The target is DUF1428 domain-containing protein from Marinovum sp., and the binder is a 71-residue minibinder.

Target sequence: MYIEGLVIPVKKDRLEDYRIWAERLAQVFLDHGATRVVESVGHGLEQGKLTSFPRAVMLEDDEVAVFSWMEFPDKETRDTGMTAAFEDPRMGNTDDMPMDGKRIIFGGFETLVDRS

Starting binder sequence: SKEILRILKKGQGQAFILKMQLFLKKEKVFDNSNGDGESQAKIKKLSQLIADVEDLLIVLYDMADFVEANN

Predicted starting complex, target first:
């Protein structure tokens, strides 16, 4: 299993807009090989002195951090699937992203432990 | 003013997608590389392009903030 993980700063008053936007994009990734998409809103995240989820995205007082990830069967499926998803017309026609794109962090993760 | 803001917000989304596309291309070059000079040059160029798109994102958000603040 391979994971694309994101931390996304979202204005509190735009969170419903984000949910709607994220639902549409989730379907695009699922159509291109993702097996699961999860969007979770942070609650009570500590600021920390050195590092924290809020610090990682320079979170503002009027924002929440979204912990987002996509699961793929393997890295090859993630590489091929995300490439195809970013060429999908449903991806490129979003005119109003409901979050600050310059502060989003993202990356790929190989699963180290998977227990249920 | 509405039309300018619409263009800027569309640009923000497109620039973010481009950043992710460049990142995927850079990973592909790294994954297929045996450490040769040609691959290293491509990775360096892609890293430069990603940084340029990050600068573009900053500008697009700053411009949109200015337009919104002056309506």
């Amino acid at each position: 299993m391979y994971i694309e993980g994101l931390v996304i700063p979202v204005k509190k008053d735009r969170l419903e807009d984000y949910r709607i936007w994220a639902e549409r994009l989730a379907q695009v990734f699922l159509d291109h090989g993702a097996t699961r998409v999860v969007e979770s809103v942070g609650h009570g995240l500590e600021q920390g002195k050195l590092t924290s989820f809020p610090r990682a995205v320079m979170l503002e007082d009027d924002e929440v951090a979204v912990f987002s990830w996509m699961e793929f069967p393997d890295k090859e499926t993630r590489d091929t699937g995300m490439t195809a998803a970013f060429e999908d017309p449903r991806m490129g026609n979003t005119d109003d992203m409901p979050m600050d794109g310059k502060r989003i962090i993202f990356g790929g993760f190989e699963t180290l432990v998977d227990r249920s | 003013s509405k039309e300018i803001l619409r263009i800027l917000k569309k640009g923000q989304g497109q620039a973010f997608i481009l950043k992710m596309q460049l990142f995927l291309k850079k990973e592909k070059v790294f994954d297929n590389s045996n450490g040769d000079g040609e691959s290293q040059a491509k990775i360096k160029k892609l890293s430069q392009l990603i940084a340029d798109v990050e600068d573009l994102l900053i500008v697009l958000y700053d411009m949109a903030d200015f337009v919104e603040a002056n309506n």

Every structure and every binding result below is computed by a model; none has been measured in a laboratory.

What happens when three residues of the starting design change together: Gln12Ser and Met20Thr in the binder's helix 1, and Ile58Asp in helix 2? Gln12 has no lasting contact with the target, Met20 lies against the target's Phe86 and Phe106, and Ile58 rests on its Lys102.

Prediction: a large predicted loss, so the starting design remains the current lead. Thr20 still meets both phenylalanines and Asp58 forms a salt bridge with Lys102, but elsewhere Lys9 loses its salt bridge with Asp96 and Ile17 its contact with Phe86. The smaller, more polar Thr20 probably suits the greasy patch less well, though the three replacements cannot be separated.

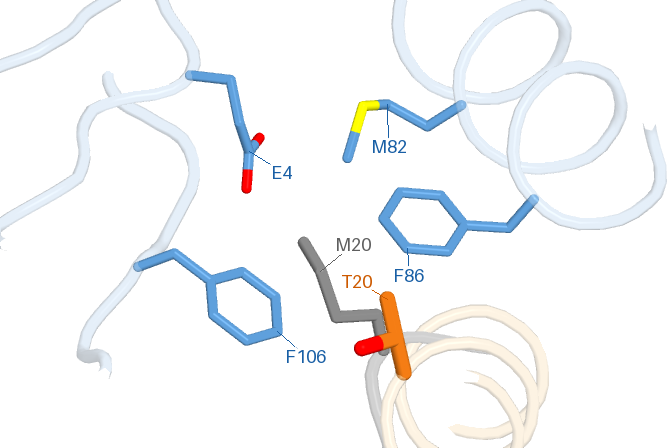
Met20Thr beside the target's Glu4, Met82, Phe86 and Phe106, with the old side chain gray, the new one orange and the target blue. These views use one predicted model apiece and draw its polar contacts as dashes; the text counts only contacts that most of the models share.

How does the current lead respond to Tyr61Ile in helix 2? The tyrosine side chain hydrogen-bonds to the backbone of the target's Met99 and Gly101, and it also covers Asp100, Gly101 and Lys102.

Prediction: Tyr61Ile is far inferior by the score, and the lead is unchanged. Ile61 touches only Lys102. An aliphatic side chain cannot hydrogen-bond, which likely explains much of the loss, since this replacement stands alone.

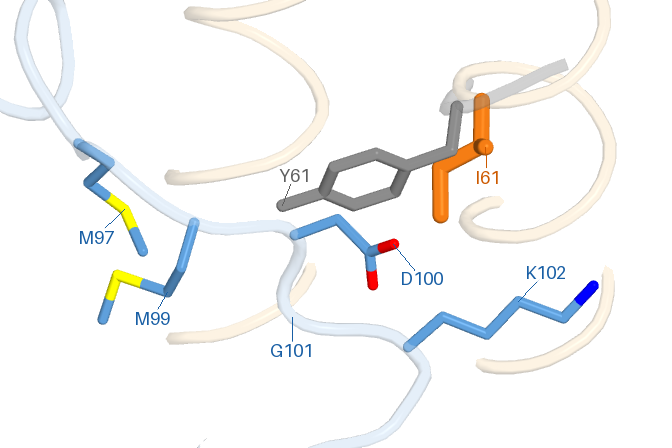
Tyr61Ile near the target's Met97, Met99, Asp100, Gly101 and Lys102.

What do Leu24Phe, Glu27Tyr and Leu57Ile do together? In helix 1, Leu24 packs against the target's Met82 and Phe86, while Glu27 forms a salt bridge with Arg78 but sits near the like-charged Asp79. Leu57, in helix 2, only grazes Gly101 and Lys102.

Prediction: roughly no change, and the lead is kept. Phe24 reaches further, adding Glu4 and Arg78. Tyr27 lies on Arg78 without a salt bridge, and Ile57 settles on Lys102. Meanwhile Tyr61 loses its bond to the Met99 backbone. Gains and losses may simply offset each other.

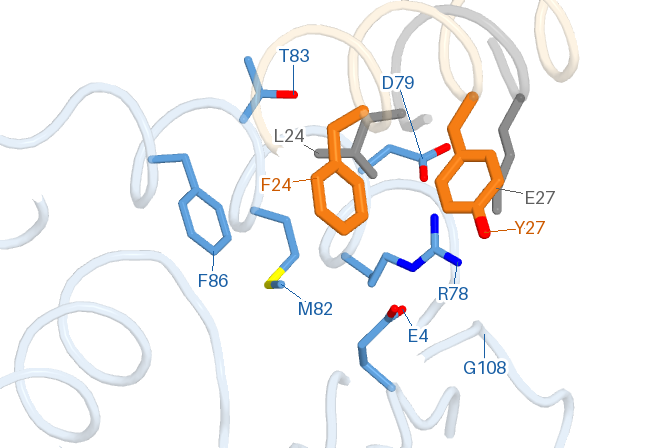
Leu24Phe and Glu27Tyr facing the target's Glu4, Arg78, Asp79, Met82 and Phe86.

What if Met20, which lies on the target's Phe86 and Phe106 from the middle of helix 1, becomes tyrosine: Met20Tyr?

Prediction: Met20Tyr is a better predicted binder, and it becomes the current lead. Tyr20 keeps both phenylalanines, adds Met82 and hydrogen-bonds to Glu4. Nearby, Phe23 gains contact with Gly107. The likely reason is that tyrosine pairs a broad aromatic ring with a polar group, matching a greasy patch that has an acidic residue beside it.

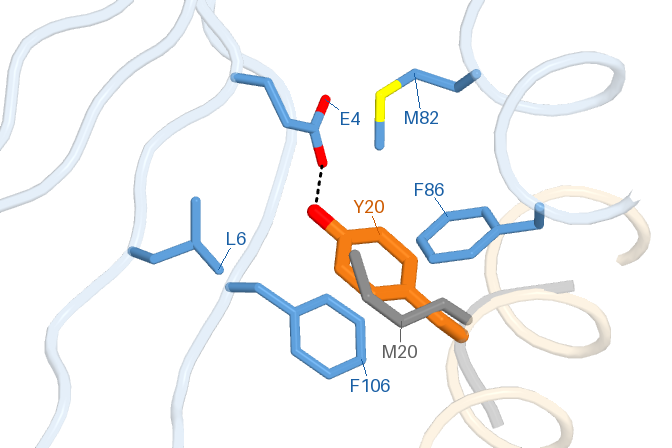
Met20Tyr among the target's Glu4, Leu6, Met82, Phe86 and Phe106.

Can a charged residue replace an aromatic one at position 23 of helix 1? The step is Phe23Lys, and Phe23 packs on the target's Phe106 and Gly107.

Prediction: the variant is expected to be a weaker binder than the current lead, which stays. Lys23 still touches Phe106 but not Gly107, and Glu27 loses its salt bridge with Lys75. A charged chain is probably a poorer partner for Phe106 than an aromatic ring.

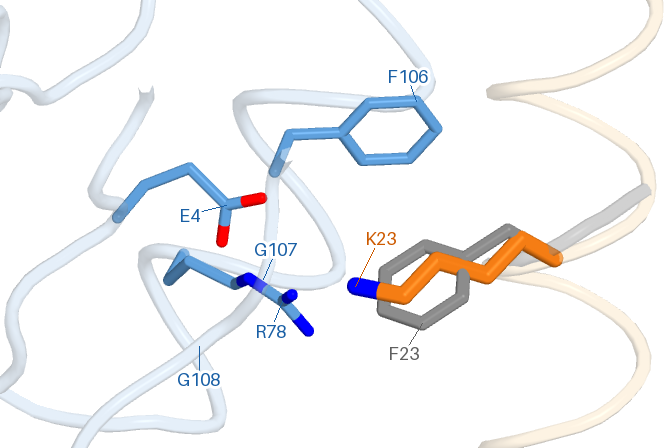
Phe23Lys by the target's Phe106 and Gly107, with Glu4, Arg78 and Gly108 nearby.

What is the joint effect of Lys10Arg, Gly13Phe and Glu27Asp, all in helix 1? Lys10 makes only slight contact with the target's Thr94 and Asp95, as Gly13 does with Thr94 and Met97. Glu27 bridges to Lys75 and Arg78, with Asp79 close by.

Prediction: a predicted gain, and all three replacements are carried into the new current lead. Arg10 now packs on Asn93 and Asp95, and Phe13 covers Gly92, Asn93, Thr94 and Met97. Asp27 keeps both salt bridges, and Arg6 gains one with Asp95. The added size at positions 10 and 13 plausibly helps, but the step does not show which replacement matters most.

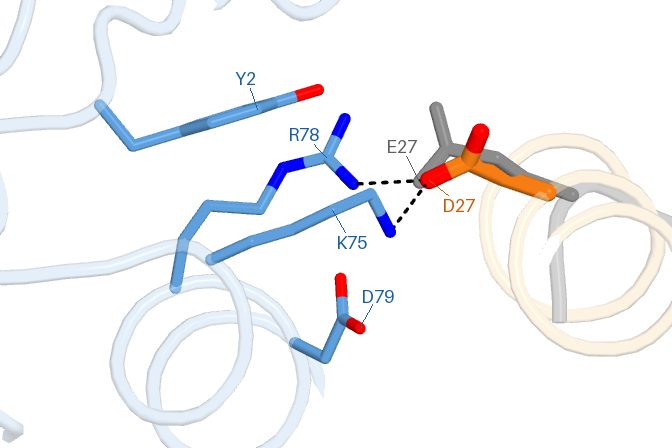
Glu27Asp beside the target's Lys75, Arg78 and Asp79, with Tyr2 also drawn.

Does position 19 in helix 1 need its charge? The step is Lys19Met, and Lys19 lies along the target's Phe106.

Prediction: Lys19Met is inferior by the score, so the lead holds. Met19 touches Phe106 just as the lysine does. Further along the helix, Arg6 loses its salt bridge with Asp95, while Lys9 gains one with Asp96. The contacts at position 19 itself do not explain the loss.

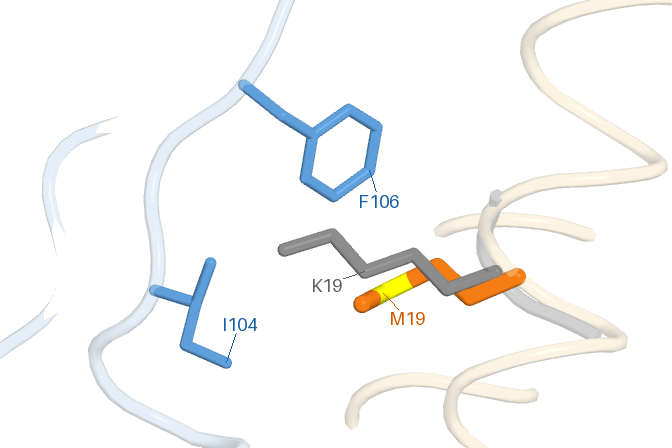
Lys19Met next to the target's Ile104 and Phe106.

How much does one small trim matter? The step is Ile17Val in helix 1, where Ile17 packs on the target's Phe86.

Prediction: about even with the current lead, which is retained. Val17 keeps the Phe86 contact. The two side chains are both greasy and close in size, which probably accounts for the match.

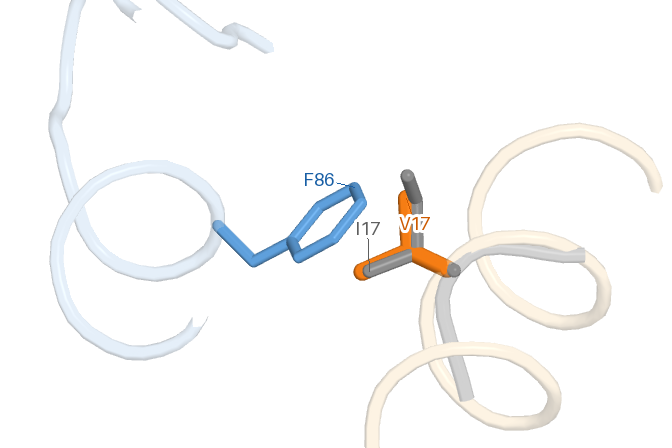
Ile17Val against the target's Phe86.

What follows from Arg10Lys, Phe13Gly and Phe23Val in helix 1? Arg10 packs on the target's Asn93 and Asp95, Phe13 on Gly92, Asn93, Thr94 and Met97, and Phe23 on Phe106 and Gly107.

Prediction: a poorer predicted binder than the lead, which does not change. Lys10 keeps Asp95 only, Gly13 scarcely meets Thr94 and Met97, and Val23 keeps Phe106 but not Gly107. Arg6 also loses its contacts with Asp95. Less side chain at all three positions likely means less surface covered, with no way to divide the blame.

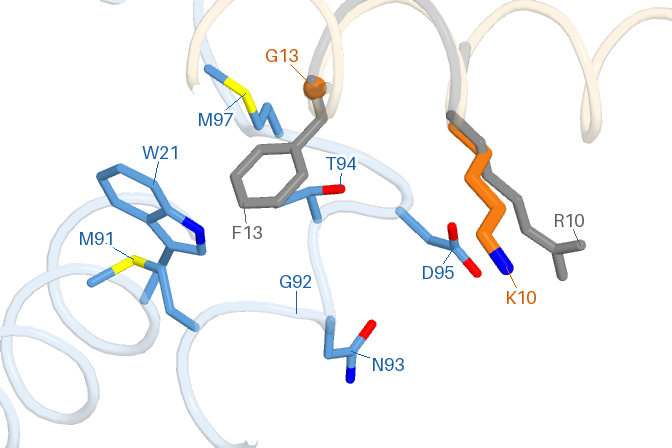
Phe13Gly and Arg10Lys near the target's Gly92, Asn93, Thr94, Asp95 and Met97.

What happens with Tyr20Phe, Phe23Met and Leu24Met, three neighbors in helix 1? Tyr20 hydrogen-bonds to the target's Glu4 and packs on Glu4, Met82, Phe86 and Phe106. Phe23 covers Phe106 and Gly107, and Leu24 covers Met82 and Phe86.

Prediction: the trio is expected to be a much weaker binder, and the lead survives. Phe20 keeps every packing contact but not the hydrogen bond. Met23 loses Gly107, while Met24 adds Arg78. Leaving Glu4 without its polar partner is one plausible cause, but the replacements came together.

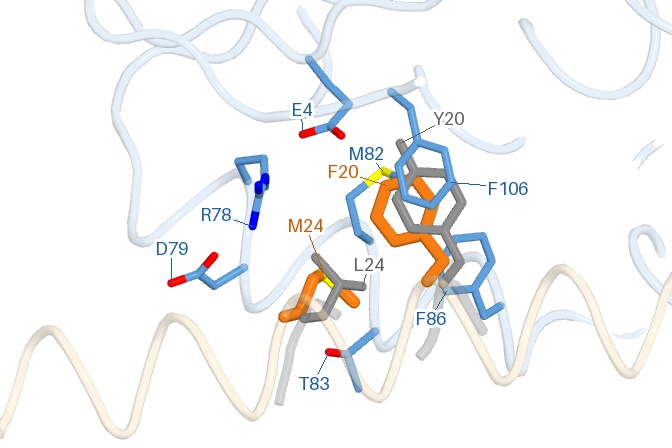
Tyr20Phe and Leu24Met around the target's Glu4, Arg78, Met82, Phe86 and Phe106.

And if Lys19, still lying on the target's Phe106, becomes proline: Lys19Pro?

Prediction: a large predicted loss against the current lead, which stands. Pro19 has no lasting contact with the target. Lys9 and Arg10 also come away from Asp95, and Phe23 from Gly107. Proline fits poorly inside a helix, so a disturbed helix 1 is a likely reason.

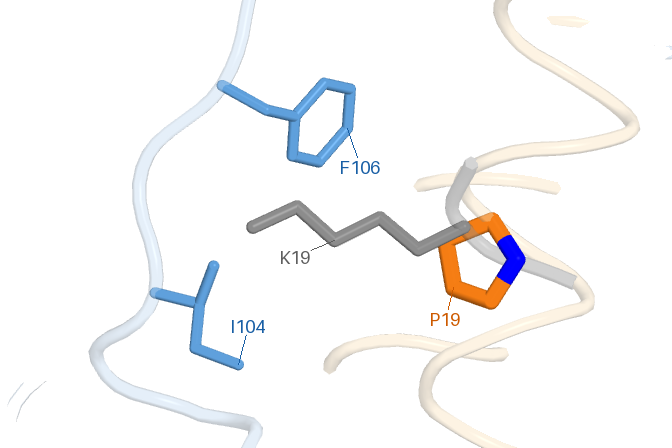
Lys19Pro near the target's Ile104 and Phe106.

What do Lys9Leu and Lys28Asn in helix 1 do alongside Ile58Val in helix 2? Lys9 packs on the target's Asp95, Lys28 comes only lightly near Asp79, and Ile58 rests on Lys102.

Prediction: far inferior by the score, with the lead unaltered. The model cannot place this variant on the target with confidence, so there are no new contacts to read. Two positive charges near acidic target residues are gone, which may contribute, but the step cannot isolate them.

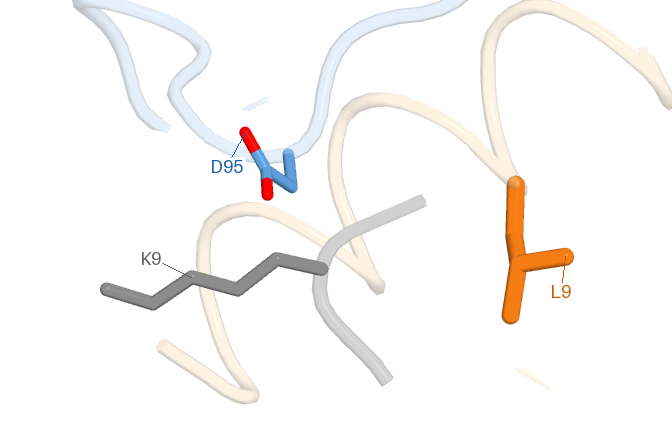
Lys9Leu near the target's Asp95, with the variant laid onto the earlier design's pose.

What does one added hydroxyl do at position 13 of helix 1? The step is Phe13Tyr, and Phe13 packs on the target's Gly92, Asn93, Thr94 and Met97.

Prediction: no real difference, so the current lead is kept. The Tyr13 side chain hydrogen-bonds to the backbone of Met91 and still covers Asn93, Thr94 and Met97. It gives up Gly92, and Arg6 loses its salt bridge with Asp95. The new bond and the lost contacts may balance.

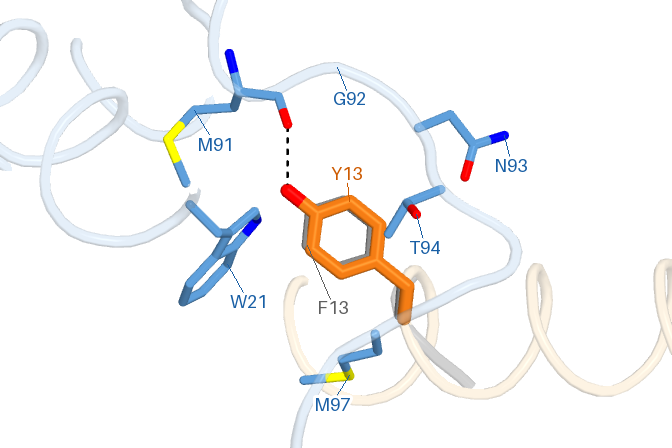
Phe13Tyr among the target's Met91, Gly92, Asn93, Thr94 and Met97, with Trp21 also drawn.

How do Arg10Lys and Phe13Gly fare when joined by Ile58Glu in helix 2? In the lead, Arg10 packs on the target's Asn93 and Asp95, Phe13 on Gly92, Asn93, Thr94 and Met97, and Ile58 on Lys102.

Prediction: a predicted loss, and the lead remains. Lys10 and Gly13 make only faint contact, and Lys9 no longer packs on Asp95. Glu58 still lies on Lys102, but no salt bridge appears. The lost bulk at positions 10 and 13 is the likeliest reason, without being proven.

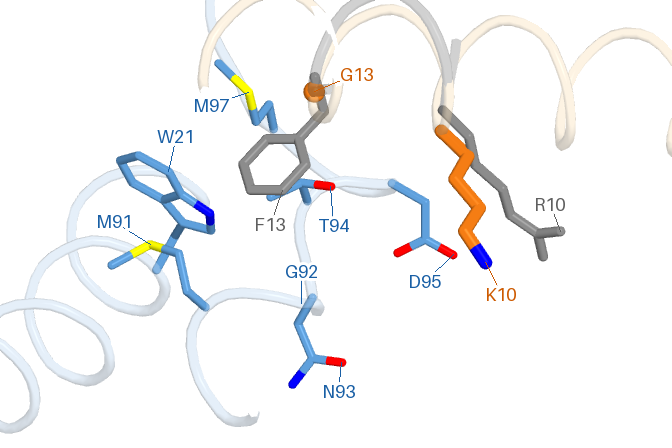
Arg10Lys and Phe13Gly by the target's Met91, Gly92, Asn93, Thr94, Asp95 and Met97.

What comes of Arg6His and Arg10Glu in helix 1 with Leu57Tyr in helix 2? Arg6 packs on the target's Asp95 and forms a salt bridge with it, Arg10 packs on Asn93 and Asp95, and Leu57 just skims Gly101 and Lys102.

Prediction: a much poorer predicted binder, leaving the lead in place. Tyr57 packs on Gly101 and Lys102 and hydrogen-bonds to their backbone, yet the total still falls. His6 loses the salt bridge, and Glu10 has only weak contacts. A negative charge close to Asp95 is probably unfavorable, though its share is unknown.

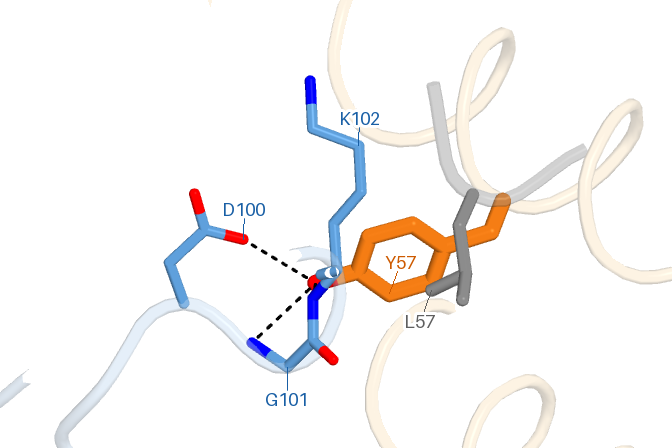
Leu57Tyr at the target's Asp100, Gly101 and Lys102.

What do Phe13Gly, Tyr20Met and Asp27Glu do together in helix 1? Phe13 covers the target's Gly92, Asn93, Thr94 and Met97. Tyr20 hydrogen-bonds to Glu4 and packs on it, Met82, Phe86 and Phe106. Asp27 bridges to Lys75 and Arg78.

Prediction: a large predicted loss, and the lead is untouched. Glu27 keeps both salt bridges. Met20, however, loses Glu4 and Met82, and Gly13 has only a trace of contact with Met97. The missing aromatic rings are a reasonable explanation, although the step does not weigh one against the other.

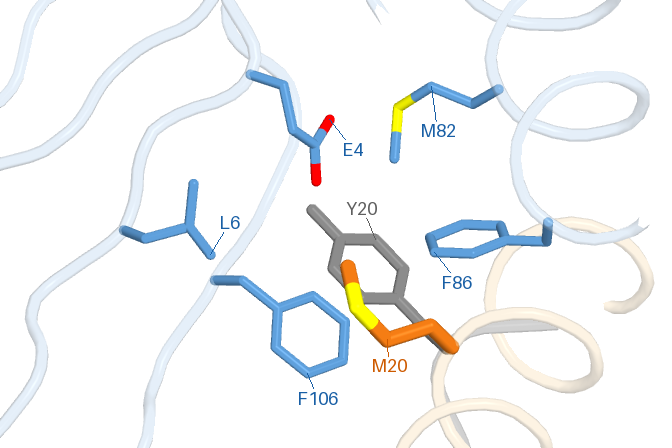
Tyr20Met near the target's Glu4, Leu6, Met82, Phe86 and Phe106.

What if Tyr20Leu, Gln21Trp and Leu24Asp arrive at once in helix 1? Tyr20 has the Glu4 hydrogen bond and its packing on the target's Met82, Phe86 and Phe106, Gln21 touches Phe86, and Leu24 packs on Met82 and Phe86.

Prediction: expected to be a far weaker binder than the lead, which carries on. No reliable placement on the target emerges, so the contacts cannot be compared. A negative charge at position 24, facing greasy Met82 and Phe86, is a likely contributor.

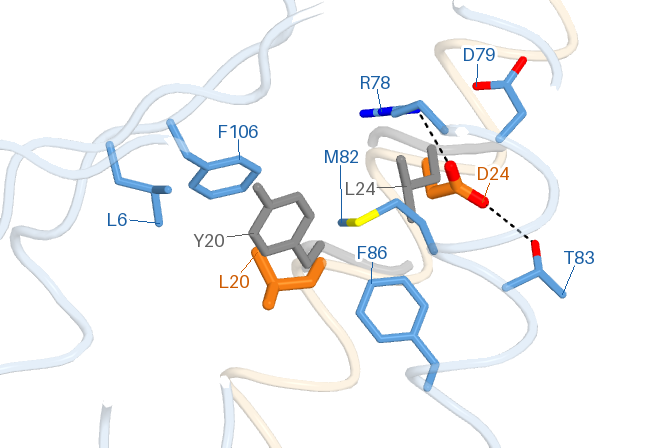
Tyr20Leu and Leu24Asp facing the target's Glu-free patch of Leu6, Met82, Phe86 and Phe106, with Arg78, Asp79 and Thr83 nearby.

What is the effect of Arg10Lys, Phe13Gly and Tyr20Ala in helix 1? Arg10 packs on the target's Asn93 and Asp95, Phe13 on Gly92, Asn93, Thr94 and Met97, and Tyr20 on Glu4, Met82, Phe86 and Phe106, with a hydrogen bond to Glu4.

Prediction: far inferior by the score, so the lead is not replaced. Ala20 still meets Phe86 and Phe106 but loses Glu4 and Met82, Lys10 and Gly13 touch little, and Arg6 lets go of Asp95. So much lost side chain probably leaves the patch poorly covered.

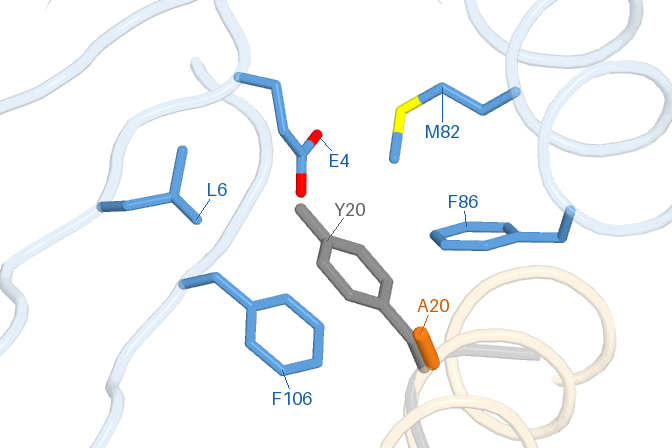
Tyr20Ala beside the target's Glu4, Leu6, Met82, Phe86 and Phe106.

The overall best is therefore the lead that carries Lys10Arg, Gly13Phe, Met20Tyr and Glu27Asp, predicted to be a far better binder than the starting design.

Final binder sequence: SKEILRILKRGQFQAFILKYQLFLKKDKVFDNSNGDGESQAKIKKLSQLIADVEDLLIVLYDMADFVEANN

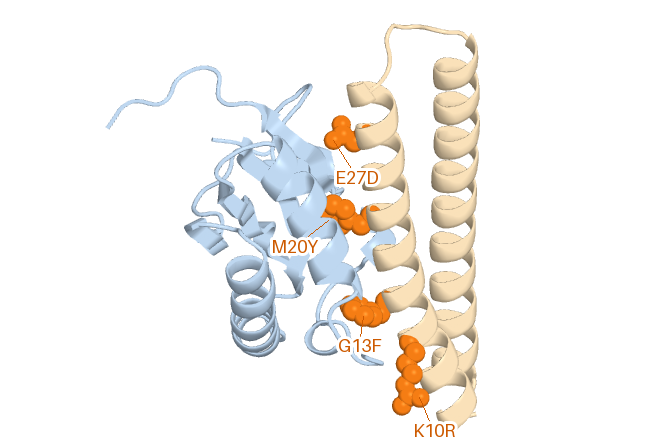
The whole final complex, with the target pale blue, the binder pale orange and the side chains that differ from the start shown as orange spheres.

What does this target want from a binder? The predictions favor a helix 1 that lays greasy and aromatic side chains over the target's Met82, Phe86 and Phe106. Position 20 carries much of this. Tyrosine beats methionine there in a step of its own, and every later group that removes it does much worse. Position 23 favors phenylalanine, since lysine alone is a predicted loss. Position 17 accepts isoleucine or valine. Position 24 suits a greasy residue, and aspartate there appears only in a group that fails badly.

Toward the target's Asn93 to Met97, an aromatic residue at position 13 is favored, with phenylalanine and tyrosine about equal. Glycine there appears in several losing groups but is never tested alone against the final lead. Positive residues at 6, 9 and 10 suit the acidic Asp95, while an acidic residue at 27 suits Lys75 and Arg78. These charge lessons rest on grouped replacements and stay tentative.

In helix 2, Tyr61 is worth keeping for its reach to the target's Met99 to Lys102. The predictions advise against proline at position 19, where lysine also outscores methionine for reasons the contacts do not show. They also give no support for an acidic residue at 58, even where it forms a salt bridge with Lys102, though it too was only tried in company.